Antibody swaps against a RelE/ParE family toxin

One lysine stands out on our target, a bacterial type II toxin-antitoxin system RelE/ParE family toxin. It sits on a helix, where loops from the starting antibody's heavy chain (HC) and light chain (LC) meet it with both side chains and backbone. Nothing here is measured: structures and binding outcomes alike are computed.

The target: MSFEVDTIPNFEREAKRLKKKYSSLKNELTLLIEELENNPLQGTPLKNSFYKIRLSIKSKGKGKRGGARVITLVKVVAQKVYLVSIYDKSEQSDIDEAELGRIILELT

The starting Fv: VH: QVQLVQSGAEVKKPGASVKVSCKASGYTFTRYDINWVRQAPGQGLEWMGEILPIGGDAYYDEKFQGRVTMTRDTSISTAYMELSRLRSDDTAVYYCARSDRLSLNGMDYWGQGTTVTVSS VL: DIQMTQSPSFLSASVGDRVTITCRASQSIYGFLAWYQQKPEKAPKRLIYKASTLQSGVPSRFSGSGSGTEFTLTISSLQPEDFATYYCQQNDGVSPTFGQGTKLEIK

Structure prediction before any mutation:
């Protein structure tokens, strides 16, 4: 079964900013989207069906293997995965419940 | 099925503004982005910017920054492009074109084009 | 901006010929390249996306190849309806950019 992968405005804003910084980002996201269509539950589970996925960024270099983090929201019954946030690990260490709460409002 | 239908031809004087509309049908408007691309007579294609209908964010090519505004009205599935302080070299056919989110695959459906003529 | 250079700018060929159009990027665009066909007085029509994926409804005589900086569009057996201008377009950069076009005329 294949899941539909979608985005929200917050993700698109963050991804456009990081694309200016990391030239390989769009290629990395394309590969992740293909993986998520067939394996939607990857990454570290967070509360409320969110997942945190490590995303390697090849243009960031080997010594910066912290890469980026992609936050997903998985709707299993609907067979849908939302890309809700992406951040550079070197700029932001994690994402908290308050931030996720604000982001999810874009889905309602 | 998928259609993008644009407003009609415009004739403008230098210094004026033009606003072109693009009405989408046959798909969920907020699930795709709308690009604006122009083509001067006998010339190639030039990307101007995009509007993301779900959030209303717009992104412009540097060449048009400060002169172009892209908006949308989700209640009528319509995108708009307004170009101000028109010059004679803005004479072109203006297209709206649909793309997937994150712009991974280029532009799959195009409007019929709107001819804008800027002359004194 | 990423510069896209097409060659040739003009091509004359006969029905049944194999035609190849080349597009070069000023830096790697990975596989984020699309090909469009534009007939006179008409909007462009997407033929190929992701360098080699054929758009649904496009005849199988069209194919695309390449990655990185060099890409080709091939028409394996030219038909009369293929008379048009062809554009490549990169969609890796912050701003998409188009090649200058290749006008294909049928002899």

Numbering runs sequentially along each chain. Binder residues carry HC or LC, and all others belong to the target.

1. Problem: What happens to affinity when LC D92I enters the starting design? Solution: Predicted affinity falls sharply. The CDR-L3 aspartate holds target K19 through a salt bridge and a backbone hydrogen bond; with isoleucine, no reliable binding pose emerges. A branched hydrocarbon probably suits this polar spot poorly.

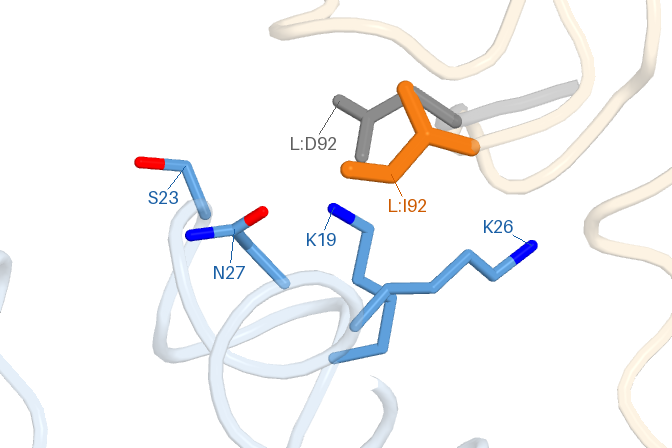
LC D92I laid onto the earlier pose, with the old side chain gray, the new one orange, and target K19, S23, K26 and N27 blue. These views use one predicted model apiece and draw its polar contacts as dashes; only those that persist from model to model count as bonds in the text.

2. Problem: If we make HC Y59D + LC Y30Q, do we lose affinity? Solution: Yes, a large loss is predicted. HC Y59 rests against target K16, and LC Y30 against S24 and N27. Without them the complex becomes uncertain. The broad rings may supply useful packing, but we cannot separate their contributions.

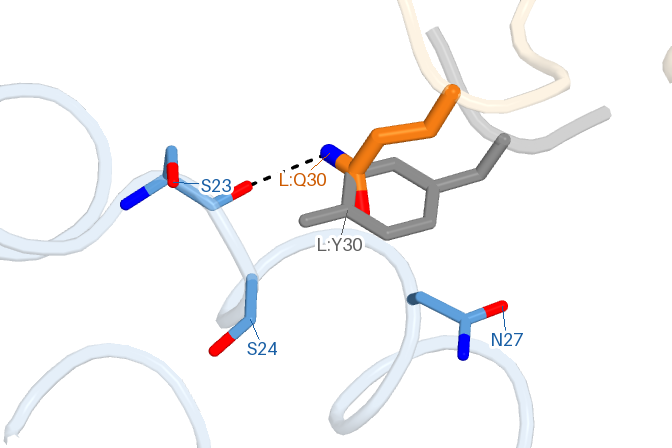
LC Y30Q beside target S23, S24 and N27.

3. Problem: Does LC F32L + LC D92G do anything to binding at all? Solution: Yes, it greatly weakens modelled binding. The phenylalanine covers target K26 and N27, while the aspartate pairs with K19. The variant cannot be placed with confidence, and this design alone cannot tell us which swap is responsible.

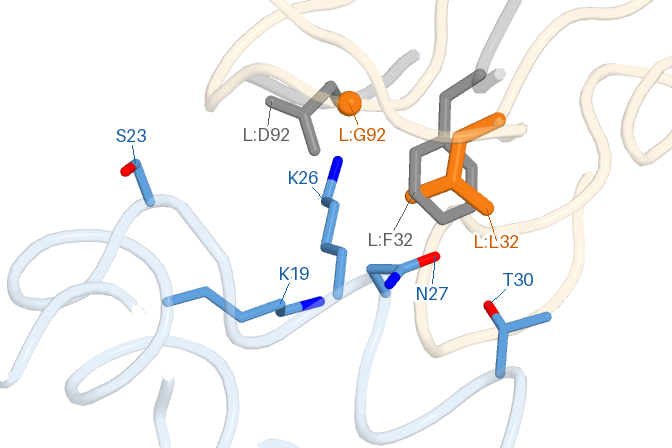
LC F32L + LC D92G with target K19, S23, K26, N27 and T30.

4. Problem: Is LC P96E a gain-of-affinity swap? Solution: No, it cuts predicted affinity severely. This proline has no lasting contact with the target, so contacts do not explain why the pose becomes doubtful. Perhaps its rigid ring helps shape CDR-L3.

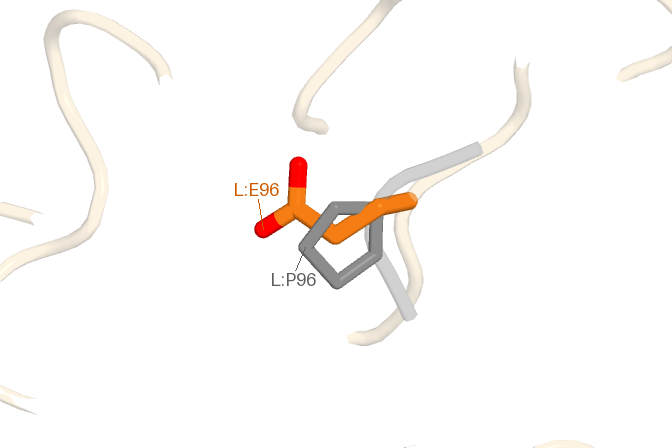
LC P96E, with no target residue near enough to draw.

5. Problem: Would HC G55E + LC Y30G bind more weakly than the best design so far, or more strongly? Solution: Much more weakly, by prediction. HC G55 only grazes target P9, whereas LC Y30 lies against S24 and N27. No dependable pose remains. Losing the tyrosine is again a suspect, though glutamate might also strain CDR-H2.

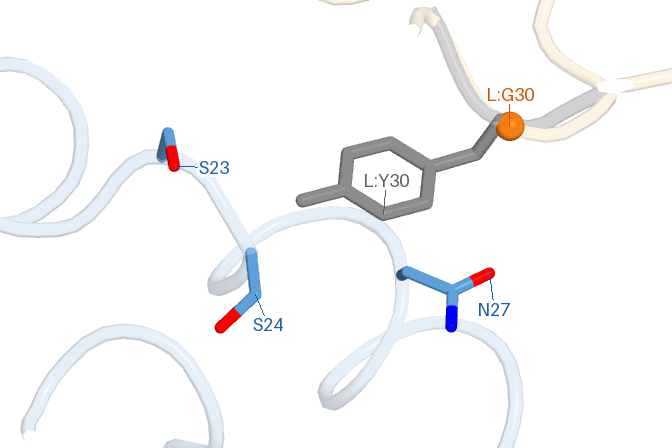
LC Y30G overlaid on the earlier pose, near target S23, S24 and N27.

6. Problem: For binding, is HC L52E an upgrade or a downgrade? Solution: A large predicted downgrade. The CDR-H2 leucine packs against target E12, and the variant has no convincing placement. Glutamate would put negative charge beside negative charge, so repulsion is a plausible cause.

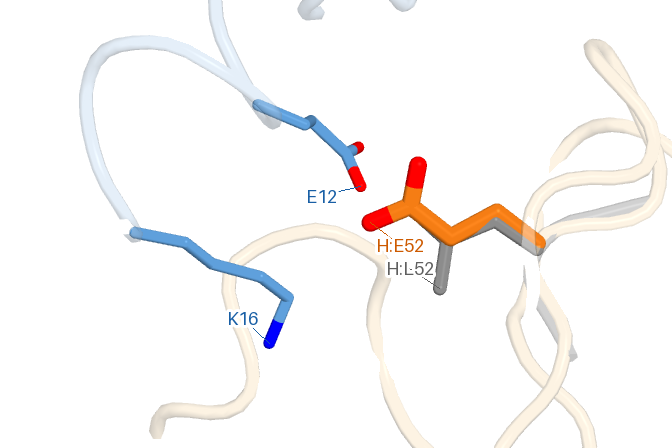
HC L52E overlaid on the earlier pose, near target E12 and K16.

7. Problem: What happens to affinity when we introduce HC R101K + LC D92N? Solution: Predicted affinity rises, and we carry both swaps forward. In CDR-H3, lysine keeps arginine's salt bridge to target D6, its hydrogen bond to the T7 backbone and its packing against E12, but drops the E12 salt bridge and the other bond to T7. LC N92 trades the K19 contacts for a hydrogen bond to the S23 backbone, and LC Y30 now leans on S23. Neither swap earns the credit alone, but LC 92 evidently can do without a charge.

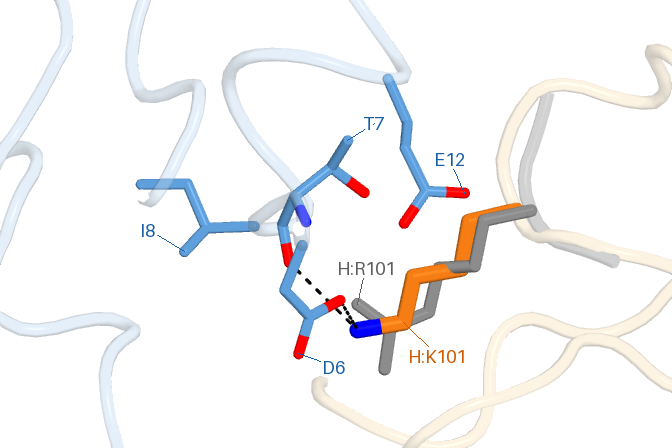
HC R101K among target D6, T7, I8 and E12.

8. Problem: If we make HC I54V + HC L102S, do we lose affinity? Solution: Yes, computed affinity drops steeply, and the pose is no longer trustworthy. HC I54 touches target P9, while HC L102 nestles against T7 and F11 and bonds through its backbone to K26. Serine may strip away a hydrophobic anchor, although the pairing leaves that unproven.

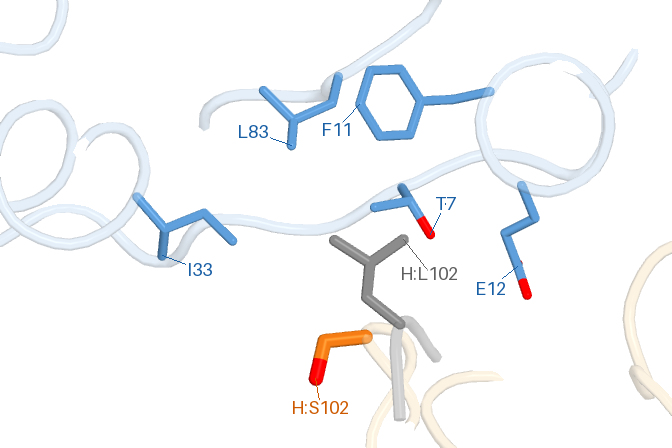
HC L102S overlaid on the earlier pose, with target T7, F11, E12, I33 and L83.

9. Problem: Does HC K101Q do anything to binding? Solution: Yes, it is predicted to weaken it. Glutamine hydrogen-bonds to target T7 and packs against T7 and E12, but the D6 salt bridge and the bond to the T7 backbone disappear. HC L102 also loses its bond to K26. This acidic patch seems to prefer a positive charge.

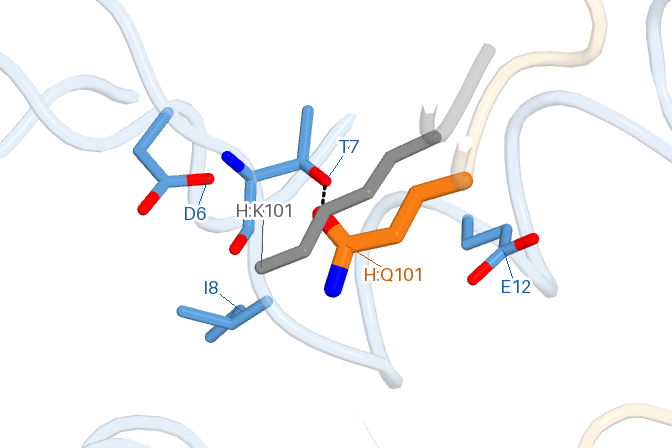
HC K101Q among target D6, T7, I8 and E12.

10. Problem: Is LC V94Q a gain-of-affinity swap? Solution: No, it reduces expected affinity. Both side chains lie against target K20, so the contacts offer no clear explanation. Compact valine may simply suit the hydrocarbon stem of that lysine better than flexible, polar glutamine does.

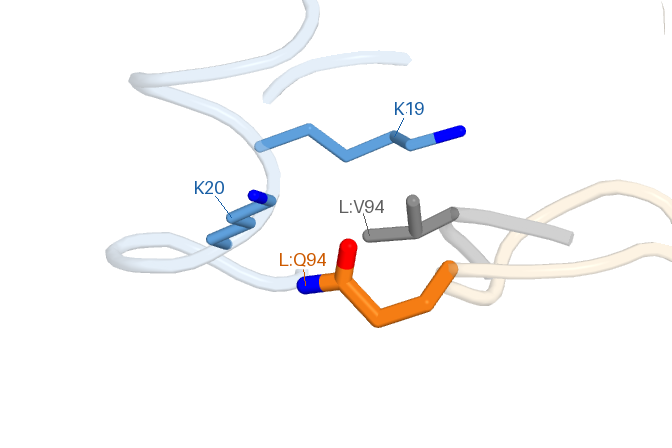
LC V94Q beside target K19 and K20.

11. Problem: Would LC F32L by itself bind more weakly than the best design so far, or more strongly? Solution: More strongly, by prediction, so we keep it. Leucine in CDR-L1 stays against target K26 and releases N27. Meanwhile LC K50 gains a salt bridge to E34, and the LC G93 backbone bonds to K26. The smaller side chain may let neighbouring loops settle closer. The loss in design 3 now points toward LC D92G, or that particular combination.

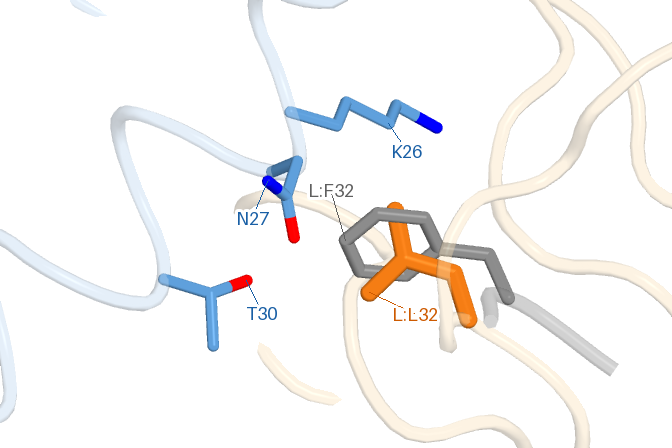
LC F32L beside target K26, N27 and T30.

12. Problem: For binding, is HC E50W + HC L104F an upgrade or a downgrade? Solution: A steep computed downgrade. HC E50 forms a salt bridge with target K16, and HC L104 flanks K26. With aromatic rings in their places, no credible pose appears. Lost charge pairing, crowding or both could be responsible.

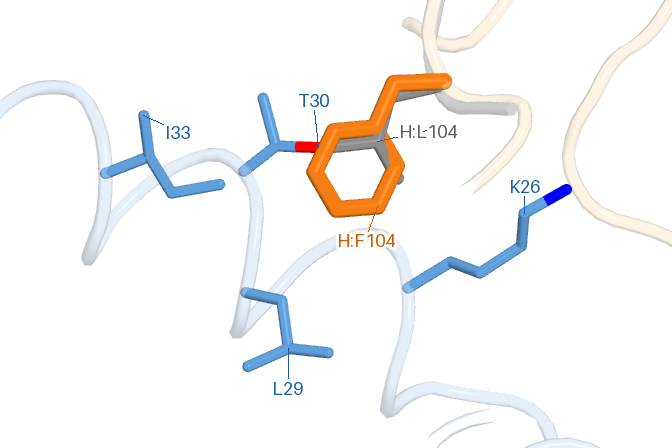
HC L104F with target K26, L29, T30 and I33.

13. Problem: What happens to affinity when HC D57W is introduced? Solution: Modelled affinity falls. The CDR-H2 aspartate makes a salt bridge with target R13, which tryptophan merely brushes. The LC G93 bond to K26 also goes. A larger surface apparently cannot replace the matching charge.

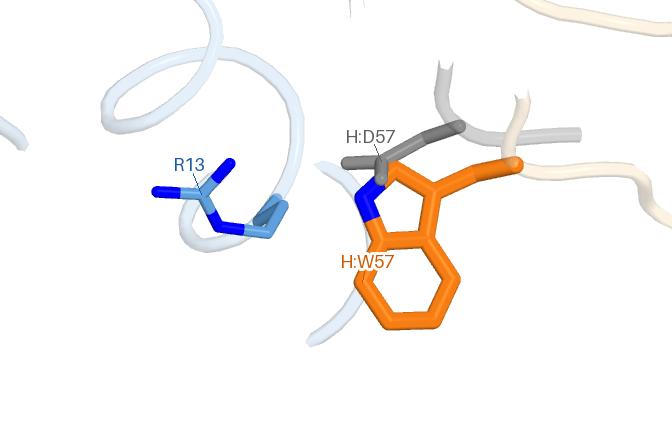
HC D57W beside target R13.

14. Problem: If we make LC N91D, do we lose affinity? Solution: Yes, a loss is predicted. Its own backbone bond to target K26 survives, but the hydrogen bonds from LC Y30 to S23 and from LC G93 to K26 do not. The two side chains are nearly the same shape, so the added charge may be unsettling nearby loops.

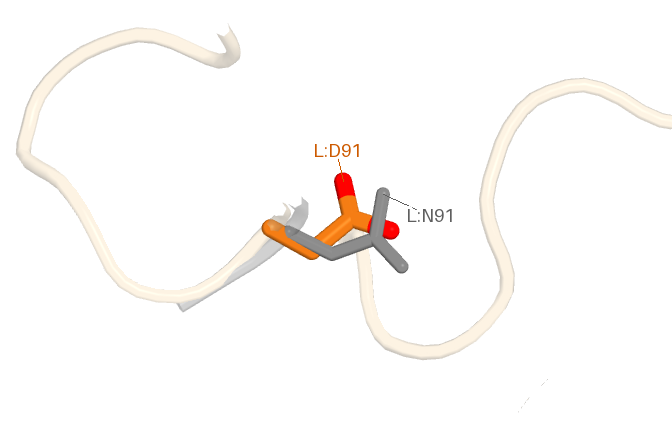
LC N91D, with no target residue near enough to draw.

15. Problem: Does HC L104Q do anything to binding at all? Solution: Yes, it weakens predicted binding. Leucine lies along target K26, whereas glutamine sits against T30. HC L102 gains contact with I33 and LC L32 with N27, but HC K101 stops packing against E12, LC Y30 leaves S23, and HC R31 nears the like-charged K80. Leucine may help keep the whole interface aligned.

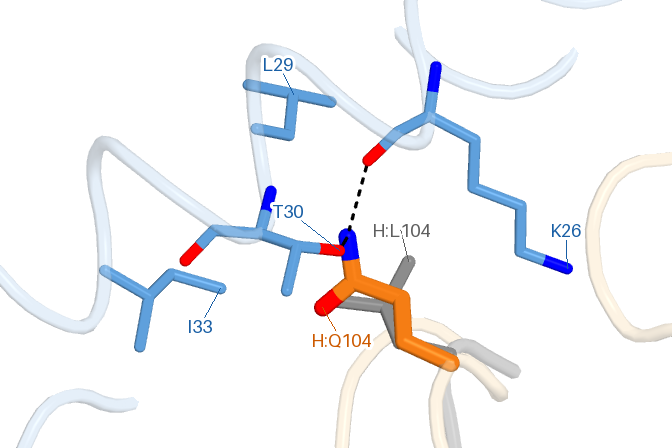
HC L104Q with target K26, L29, T30 and I33.

16. Problem: Is HC I54L + LC L32W a gain-of-affinity pair? Solution: No, it greatly reduces computed affinity. HC L54 still meets target P9, but LC W32 leaves K26, packing against N27 and T30 and hydrogen-bonding to N27. HC L102 loses T7 and F11, and HC K101 its packing against E12. The bulky ring may lever CDR-H3 away, though neither swap is tested alone.

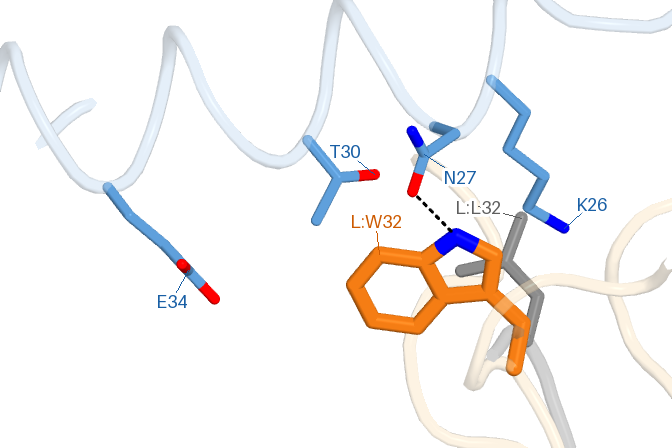
LC L32W with target K26, N27, T30 and E34.

17. Problem: Would HC I54G bind more weakly than the best design so far, or more strongly? Solution: Stronger binding is predicted, and we carry it forward. Isoleucine presses against target P9, while glycine hardly reaches it. HC D57 gains packing against R13, although LC Y30 loses its hold on S23. These contacts do not fully explain the gain; glycine may give CDR-H2 room to relax.

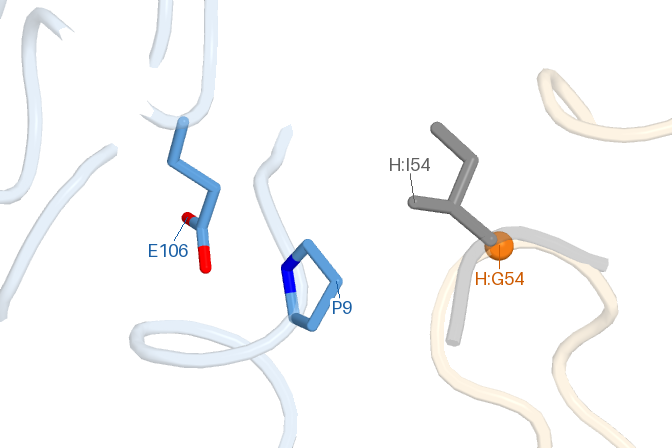
HC I54G near target P9 and E106.

18. Problem: For binding, is HC R31H + LC N92Y an upgrade or a downgrade? Solution: A large predicted downgrade. The CDR-H1 arginine forms salt bridges with target E4 and D6, packs against D6 and bonds to the V5 backbone; histidine only skims D6. Tyrosine keeps asparagine's bond to the S23 backbone and adds packing and hydrogen bonds at S23 and S24, but loses K19. The missing salt bridges may outweigh those additions, though either swap could contribute.

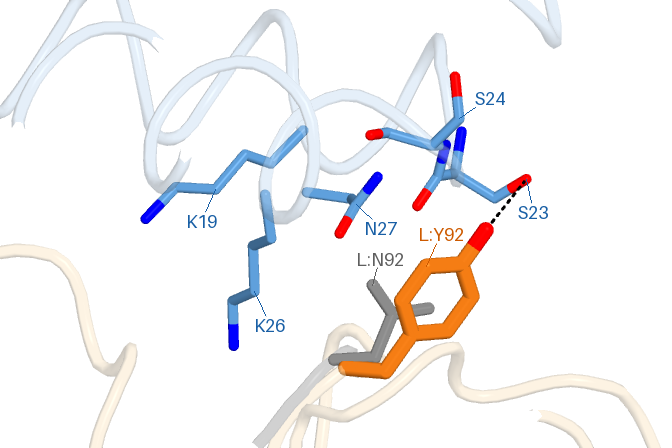
LC N92Y with target K19, S23, S24, K26 and N27.

The best design overall carries HC I54G + HC R101K + LC F32L + LC D92N. It has a confidently modelled interface and is predicted to bind far better than the start.

Its sequence: VH: QVQLVQSGAEVKKPGASVKVSCKASGYTFTRYDINWVRQAPGQGLEWMGEILPGGGDAYYDEKFQGRVTMTRDTSISTAYMELSRLRSDDTAVYYCARSDKLSLNGMDYWGQGTTVTVSS VL: DIQMTQSPSFLSASVGDRVTITCRASQSIYGLLAWYQQKPEKAPKRLIYKASTLQSGVPSRFSGSGSGTEFTLTISSLQPEDFATYYCQQNNGVSPTFGQGTKLEIK

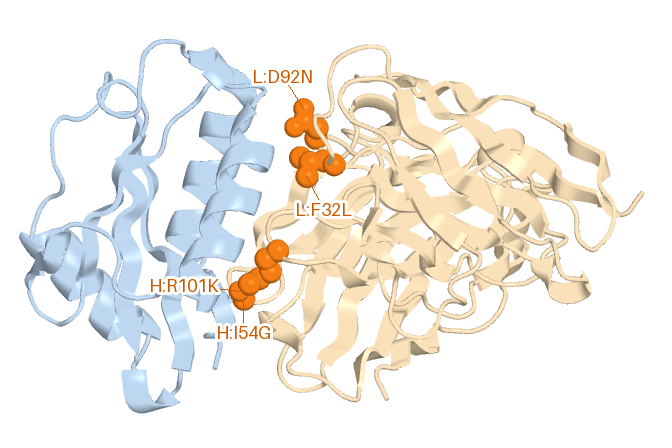
The whole final complex, with the target pale blue, the binder pale orange and the side chains that differ from the start as orange spheres.

What, then, does this target want? The predictions favor matched charges: positive HC R31 and HC K101 at the acidic patch of E4, D6 and E12, negative HC D57 and HC E50 opposite R13 and K16, and LC K50 opposite E34.

Around target K26, they favor medium-sized aliphatic side chains, HC L104 and LC L32, with backbone hydrogen bonds from HC S103, LC N91 and LC G93. Further packing comes from HC L52 at E12 and LC V94 at K20. HC L102, HC Y59 and LC Y30 also appear worth keeping, though that evidence comes from paired swaps. A small polar residue seems to suit LC 92, glycine HC 54, and proline LC 96.

The predictions disfavor new acids at HC 52, LC 91 or LC 96, glutamine at HC 101, HC 104 or LC 94, and isoleucine at LC 92. Added aromatic bulk also calls for caution, since every design here that introduces it is predicted to bind more weakly.